# Antibody Fv variants against the toxin RelE2

Target, toxin RelE2 from Pseudomonadota: MRLGLEWKPMSLVDREKIMDYIARGNPQAAALLDDAFEKAAERACERPDMYKVGRINGTREVVVRPNYVLIYQVNGTTLEVLRILHAAQQWSLTE

Starting Fv: VH: QVQLVQSGAEVKKPGASVKVSCKAFGYTFTQHVIHWVRQAPGQGLEWVGWIDPDDGNTNYAQKFQGRVTMTRDTSISTAYMELSRLRSDDTAVYYCARTDVITDGSQIWGQGTMVTVSS VL: DIQMTQSPSSVSASVGDRVTIACRASESIIYYLNWYQQRPGKAPQLLIYAADYLGSGVPSRFSGSGSGTDFTLTINSLQPEDFATYYCQQTAVSARTFGGGTKLEIK

The two are predicted to dock like this:
């Protein structure tokens, strides 16, 4: 059964930061990447237990090309996207 | 249940060093970044730096570069902040705080460690 | 480092009043702004994250607004427990700088 999808506040801020950064050089690439975030979250809603167990207890991680990690948790029948981080900086490297 | 417990107050002379500890309870220590924040008497909050306990990576505020060292011991779930070449204006309460990656904020703070630097 | 400027540095107000506190960043931080409350002798506590989302257990009389460089914390209908010092903090870059603080005092 497919889970519902919810984007938690910081994940929406992360999406905007990423879009602002990329759109300065290539607005079309920014739009394609943002769509890829949405599609990755939708795939996770269909198969929520098939992705890598995350660094934080109770979370899992989906890699989104080229180098982003979508962090989510399952709360009842809802998949909650918590953050989107750059894979090279993941938790604390650069912002 | 989640808690950070810091070492006790210290009195130091100018030129000495101090090492403050911050022991984590109730969670997996390596999963969350630890920030250090200080507050001089009657003054505002000042960010000192952070340590990622997973790999030991650090980042320090520019004004503390060369004087501060942050380390951790994962076997006892403890973070450390060492400040060297102390001056009287280093007198402050030093806090450790755990960053919640979900909010990018610090909901869990240690009780603070008063460090007094006086001749 | 991103400089955070709070104003005013202190406010006198009465129980039941509405108070606003301003915070300005030296460059755009998008929505990466947190607000903290600190009571005398206590560690800070998170009030607001992502500019306008309430932290866990925070009463709805607190609200945040703004984006980019200009941000506001609003406290509606002040309660006795709200007399404290308030700090903004940017989280847009690694060096997580704080504003200078705003002390809210009882009139």
């Amino acid at each position: 059964m497919r889970l519902g999808l919810e984007w938690k506040p910081m994940s929406l801020v992360d999406r905007e930061k990423i879009m602002d950064y990329i759109a300065r050089g290539n607005p079309q690439a920014a739009a394609l990447l943002d769509d890829a975030f949405e599609k990755a979250a939708e795939r996770a809603c269909e198969r929520p237990d098939m992705y890598k167990v995350g660094r934080i207890n109770g979370t899992r991680e989906v890699v989104v090309r080229p180098n982003y990690v979508l962090i989510y948790q399952v709360n009842g029948t809802t998949l909650e996207v918590l953050r989107i981080l750059h894979a090279a900086q993941q938790w604390s490297l650069t912002e | 249940q989640v808690q950070l417990v810091q070492s006790g107050a210290e009195v130091k002379k100018p030129g000495a060093s101090v090492k403050v500890s911050c022991k984590a309870f109730g969670y997996t220590f390596t999963q969350h970044v630890i920030h250090w924040v200080r507050q001089a008497p009657g003054q505002g909050l000042e960010w000192v730096g952070w340590i990622d306990p997973d790999d030991g990576n650090t980042n320090y505020a520019q004004k503390f570069q060369g004087r501060v060292t942050m380390t951790r011991d994962t076997s006892i779930s403890t973070a450390y902040m060492e400040l060297s070449r102390l001056r009287s204006d280093d007198t402050a309460v030093y806090y450790c705080a755990r960053t919640d990656v979900i909010t990018d904020g610090s909901q869990i703070w240690g009780q603070g460690t008063m460090v007094t630097v006086s001749s | 480092d991103i400089q955070m400027t709070q104003s005013p540095s202190s406010v006198s107000a009465s129980v039941g009043d509405r108070v606003t506190i301003a915070c300005r960043a030296s460059e755009s931080i998008i929505y990466y702004l947190n607000w903290y409350q600190q009571r005398p002798g206590k560690a800070p506590q998170l009030l607001i994250y992502a500019a306008d989302y309430l932290g866990s257990g925070v009463p709805s009389r607190f609200s945040g607004s703004g984006s980019g460089t200009d941000f506001t914390l609003t406290i509606n209908s002040l309660q006795p427990e709200d007399f404290a010092t308030y700090y903004c903090q940017q989280t847009a870059v690694s060096a997580r700088t704080f504003g200078g603080g705003t002390k809210l005092e009882i009139k």

Binder residues are marked HC (heavy chain) or LC (light chain), and unmarked residues belong to the target. Numbering is sequential along each chain.

The site has three parts. HC CDR1 and CDR2 meet the target loop at R55, I56 and N57. HC CDR3 lies against strand residues L82 and R83 and helical W91. The LC covers a helical face formed by P9, M10, V13, D14, E16 and K17. All structures and binding outcomes here are computed, not measured.

## Design 1: HC V101->I and LC A92->Y

HC V101 in CDR3 rests against W91 and hydrogen-bonds to R83 through its backbone, while LC A92 in CDR3 only grazes K17 and E95. The variant is predicted to bind far more tightly than the start, and both edits are carried forward.

HC I101 keeps its contacts and adds packing against R83. LC Y92 lies against K17 and forms a backbone hydrogen bond to it. The larger side chains probably fill spare room, though their contributions cannot be separated.

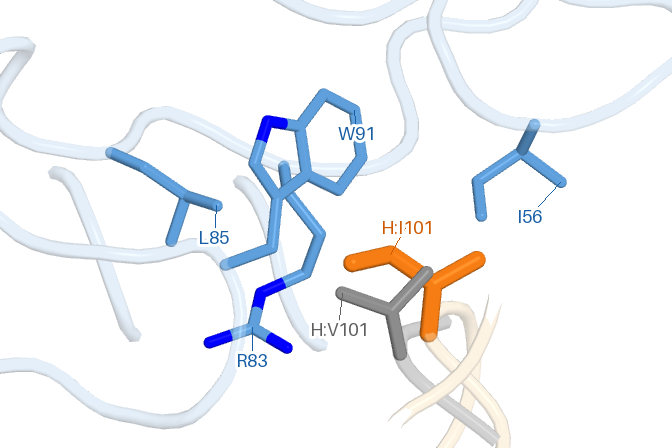
HC V101->I, with the old side chain gray, the new one orange, and target I56, R83, L85 and W91 blue. Each close-up shows one of several predicted models, with close polar atoms joined by dashes; the discussion ignores those that don't recur across predictions.

## Design 2: HC T30->Q

HC T30 in CDR1 forms a backbone hydrogen bond to R55. In this variant, predicted binding is about as strong as in the best design so far, and the edit is not kept.

HC Q30 makes the same bond, suggesting that the side chain matters little.

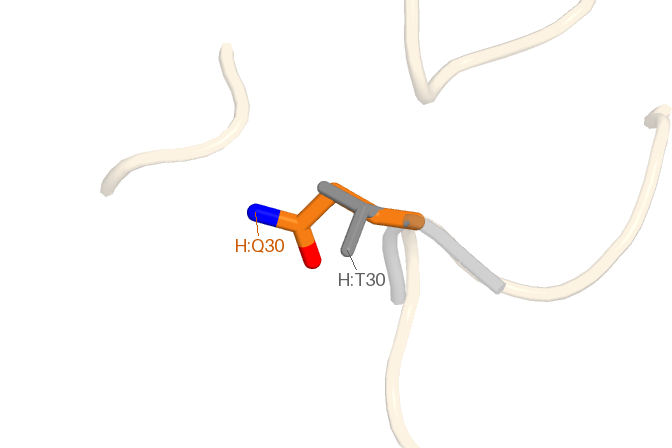
HC T30->Q, with no target residue near enough to draw.

## Design 3: HC T99->Y

HC T99 in CDR3 has no consistent target contact. With tyrosine in its place, the Fv is predicted to bind more tightly, making this the best design so far.

HC Y99 hydrogen-bonds to R83 and touches L93. Its ring and hydroxyl apparently span a gap that threonine cannot.

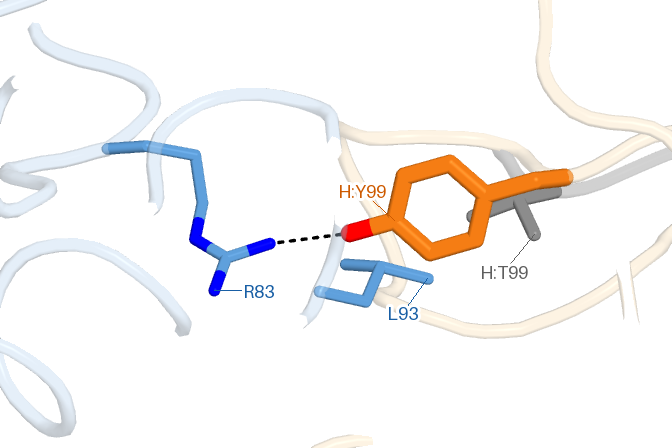
HC T99->Y with target R83 and L93.

## Design 4: HC T103->A

HC T103 in CDR3 only brushes M10. Predicted binding is far looser than for the best design so far, so threonine stays.

The variant cannot be placed reliably on the target. So slight a contact does not explain the loss, although threonine may help shape the loop.

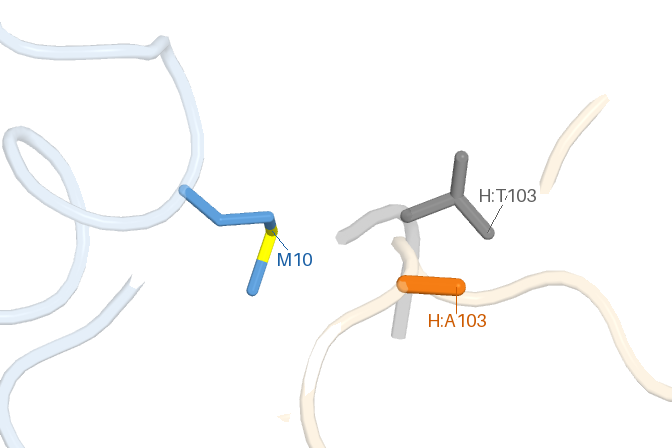
HC T103->A beside target M10.

## Design 5: HC I101->V and LC Y49->R

HC I101 contacts R83 and W91, and framework residue LC Y49 rests on P9. In this variant, modelled binding is far weaker than in the best design so far, and neither edit is kept.

No dependable pose emerges. Valine offers less bulk, and charged arginine may suit the nonpolar proline poorly, but either edit could be responsible.

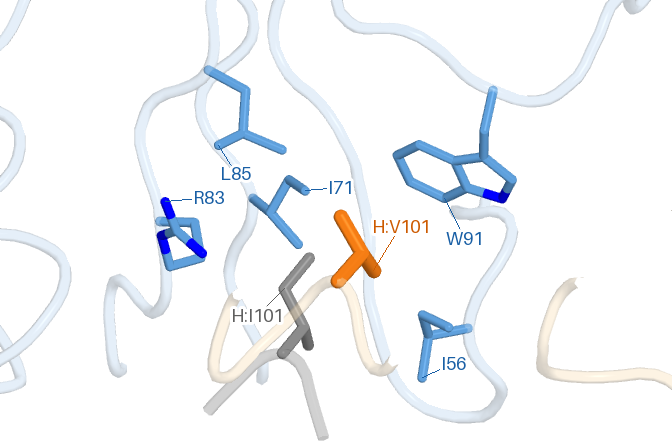
HC I101->V among target I56, I71, R83, L85 and W91.

## Design 6: LC Y49->M

This edit alone replaces the aromatic ring lying against P9. Once it is made, the Fv is expected to bind far more loosely than the best design so far, so tyrosine stays.

LC M49 makes no lasting contact, and the pose shifts. HC H32 leaves I56, HC Y99 loses its bond to R83, and HC I101 packs against L85 instead of R83. The flat ring on proline probably helps position the whole Fv.

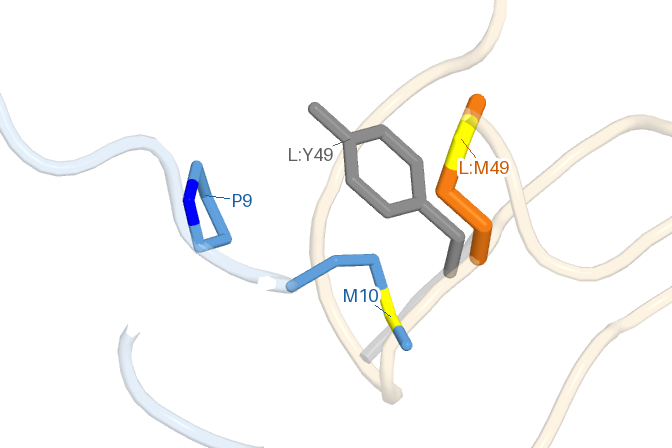
LC Y49->M with target P9 and M10.

## Design 7: HC V33->Y and HC I101->P

HC V33 in CDR1 lightly touches R55, W91 and L93, while HC I101 sits against R83 and W91. The variant is predicted to bind far more loosely than the best design so far and is set aside.

HC Y33 contacts R55 and S92 and hydrogen-bonds to the W91 backbone. HC P101 touches I56 and W91 and keeps the backbone bond to R83, but no longer packs against it. HC Q31 also loses its bond to N57. Proline may constrain CDR3, or tyrosine may crowd CDR1.

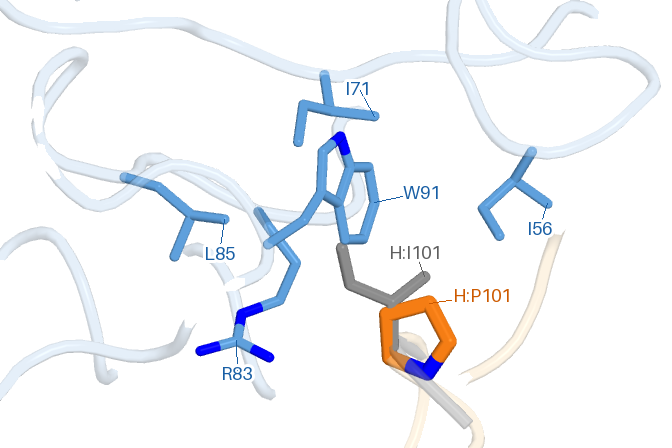
HC I101->P among target I56, I71, R83, L85 and W91.

## Design 8: HC D52->P

HC D52 in CDR2 forms a salt bridge with R55. In the proline variant, computed binding is far weaker than in the best design so far, and aspartate is retained.

HC P52 has no stable contact, and the pose shifts. HC T30 and HC Q31 lose their backbone bonds to R55, and HC Q31 loses its bond to N57. New packing on I56 and N57 does not compensate. The salt bridge probably anchors this network, though proline could also distort CDR2.

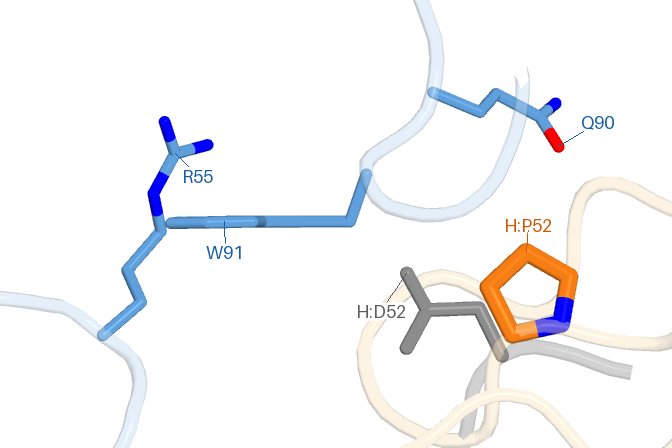
HC D52->P with target R55, Q90 and W91.

## Design 9: HC H32->L and LC A50->E

HC H32 in CDR1 leans on I56, and LC A50 in CDR2 skims P9, M10 and V13. With both replaced, the Fv is predicted to bind far more loosely than the best design so far, and neither edit is kept.

The pose is too uncertain to assign contacts. Glutamate may fit the nonpolar patch poorly, but the loss of histidine could also matter.

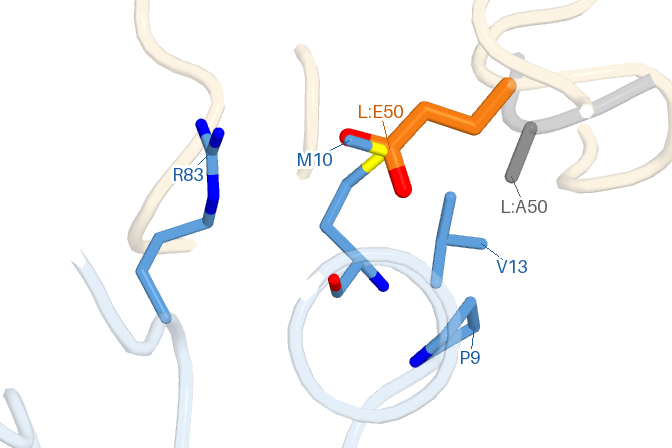
LC A50->E laid onto the earlier design's pose, with target P9, M10, V13 and R83.

## Design 10: HC Q31->Y and LC Y92->Q

HC Q31 in CDR1 hydrogen-bonds to R55 and N57 and lies against R55 and I56, while LC Y92 contacts K17. Predicted binding is far looser than for the best design so far, and both edits are dropped.

Both positions keep the bonds made by their own backbones. HC Y31 still packs but loses the bonds to N57 and the R55 backbone, and LC Q92 loses packing against K17. Either loss plausibly contributes.

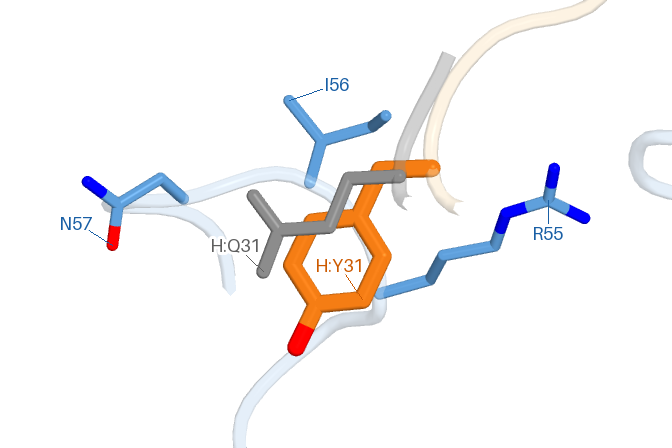
HC Q31->Y with target R55, I56 and N57.

## Design 11: HC D104->I and LC Y92->W

HC D104 in CDR3 touches M10 and forms a salt bridge with R83, while LC Y92 rests on K17. In this variant, modelled binding is far weaker than in the best design so far, which stands.

No reliable pose is found. Isoleucine cannot pair with the arginine's charge, and tryptophan may be too bulky, but the cause is unresolved.

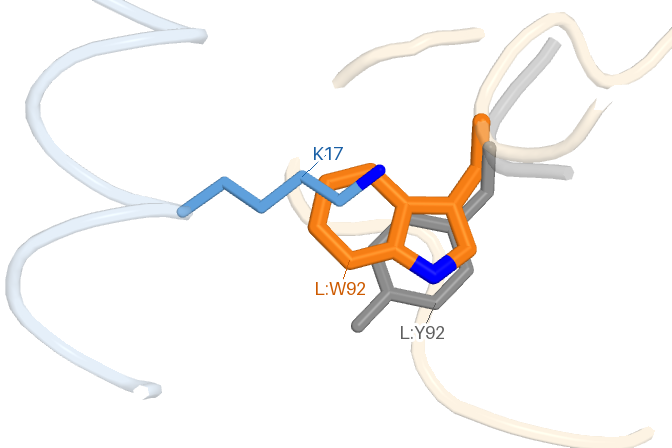
LC Y92->W laid onto the earlier design's pose, beside target K17.

## Design 12: HC D104->L and LC Y92->E

These edits replace the same partners of R83 and K17. Once they are made, the Fv is expected to bind far more loosely than the best design so far, and neither is retained.

The Fv sits differently, with HC L104 against R83 and L85, and LC E92 touching and hydrogen-bonding to H86. Losing the salt bridge, the aromatic packing or both probably undermines the earlier pose.

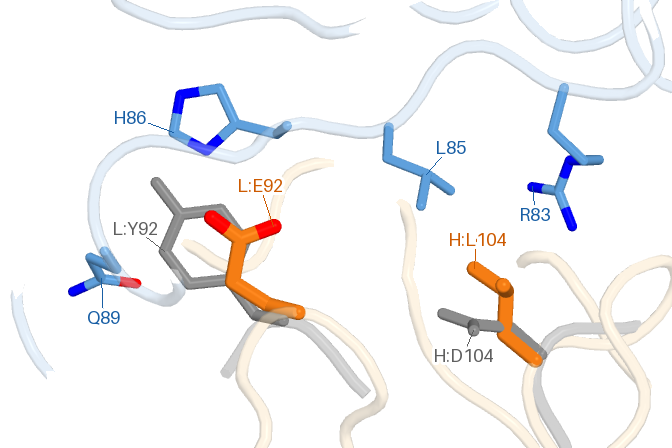
HC D104->L and LC Y92->E, with the old binder laid onto the new pose near target R83, L85, H86 and Q89.

## Design 13: HC I101->V and LC S94->M

HC I101 contacts R83 and W91, while LC S94 in CDR3 grazes L93 and E95. The variant is predicted to bind more loosely than the best design so far and is not carried forward.

HC V101 keeps the same partners. LC M94 reaches L93 as HC Y99 loses it, and LC R96 gains a hydrogen bond to the S92 backbone. These contacts do not clearly explain the decline, which may reflect the smaller valine or competition for L93.

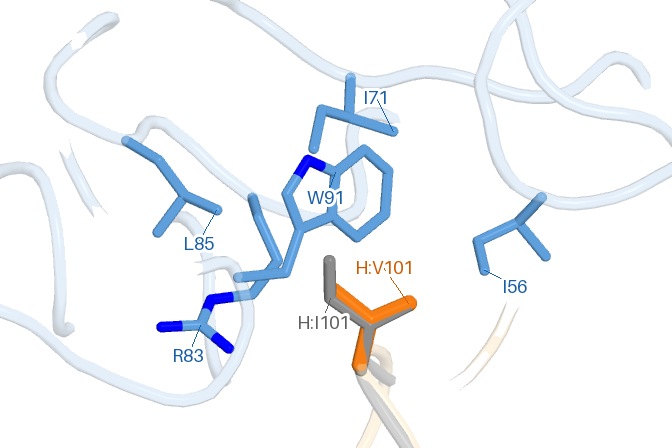
HC I101->V with target I56, I71, R83, L85 and W91.

## Design 14: HC D104->N and LC A50->L

HC D104 pairs with R83 and touches M10, and LC A50 lies close to P9, M10 and V13. In this variant, computed binding is far weaker than in the best design so far, and both edits are dropped.

The Fv takes a different pose. HC N104 scarcely reaches M10 and R83, while LC L50 meets K17 through packing and a backbone hydrogen bond. The missing charge, crowding by leucine or both may be responsible.

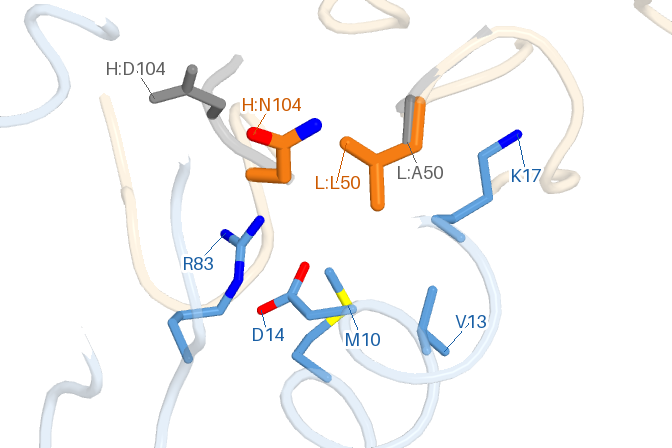
LC A50->L and HC D104->N, with the old binder laid onto the new pose near target M10, V13, D14, K17 and R83.

## Design 15: LC Y31->K and LC Y53->H

LC Y31 in CDR1 lies against V13 and E16, and LC Y53 in CDR2 against P9. With both edits in place, the Fv is predicted to bind more tightly than the best design so far, and both are kept.

LC K31 retains only V13, and LC H53 still touches P9, so the contacts do not explain the gain. Lysine may complement nearby acidic E16, but no salt bridge is modelled and neither edit is tested alone.

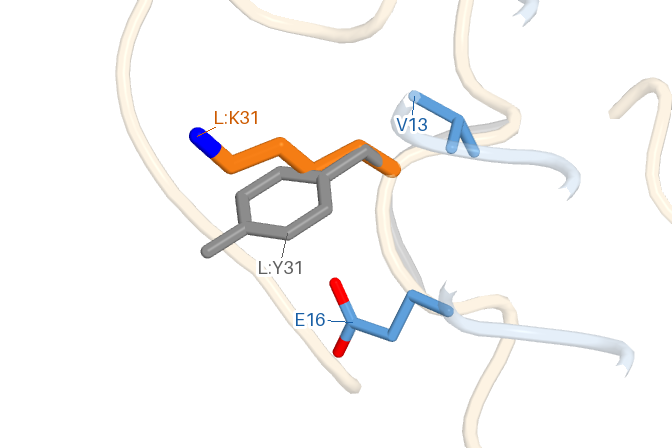
LC Y31->K with target V13 and E16.

## What RelE2 wants from a binder

Design 15 is the overall best and is predicted to bind far more tightly than the start. It carries HC T99->Y, HC V101->I, LC Y31->K, LC Y53->H and LC A92->Y.

Final Fv: VH: QVQLVQSGAEVKKPGASVKVSCKAFGYTFTQHVIHWVRQAPGQGLEWVGWIDPDDGNTNYAQKFQGRVTMTRDTSISTAYMELSRLRSDDTAVYYCARYDIITDGSQIWGQGTMVTVSS VL: DIQMTQSPSSVSASVGDRVTIACRASESIIKYLNWYQQRPGKAPQLLIYAADHLGSGVPSRFSGSGSGTDFTLTINSLQPEDFATYYCQQTYVSARTFGGGTKLEIK

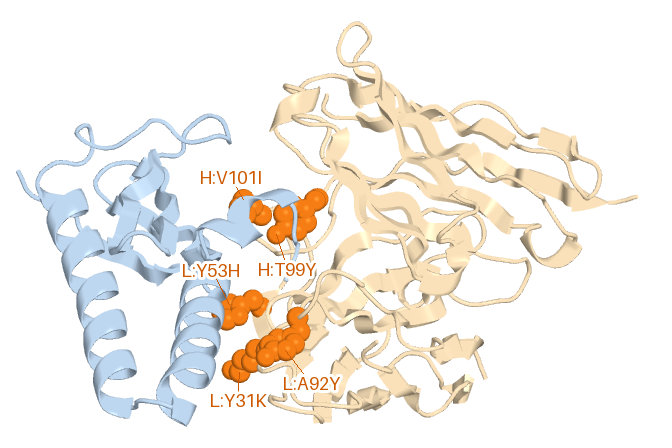
The final complex, with the target pale blue, the binder pale orange and side chains that differ from the start as orange spheres.

The predictions favor an acidic partner for each of two target arginines: HC D52 for R55 and HC D104 for R83. Around R55, they favor the hydrogen-bonding amide of HC Q31, with HC H32 against I56. Around R83, they favor the reach of HC Y99 and the branched, nonpolar HC I101. Along the helix they favor rings, with LC Y49 on P9, LC Y92 on K17, and the unvaried LC Y32 spanning M10 to K17. LC K31 and LC H53 are favored as a pair.

Single edits argue against methionine at LC 49, proline at HC 52 and alanine at HC 103, even though the last position hardly meets the target. Paired edits suggest, less firmly, avoiding a neutral residue at HC 104, proline at HC 101, and bulk or charge at LC 50.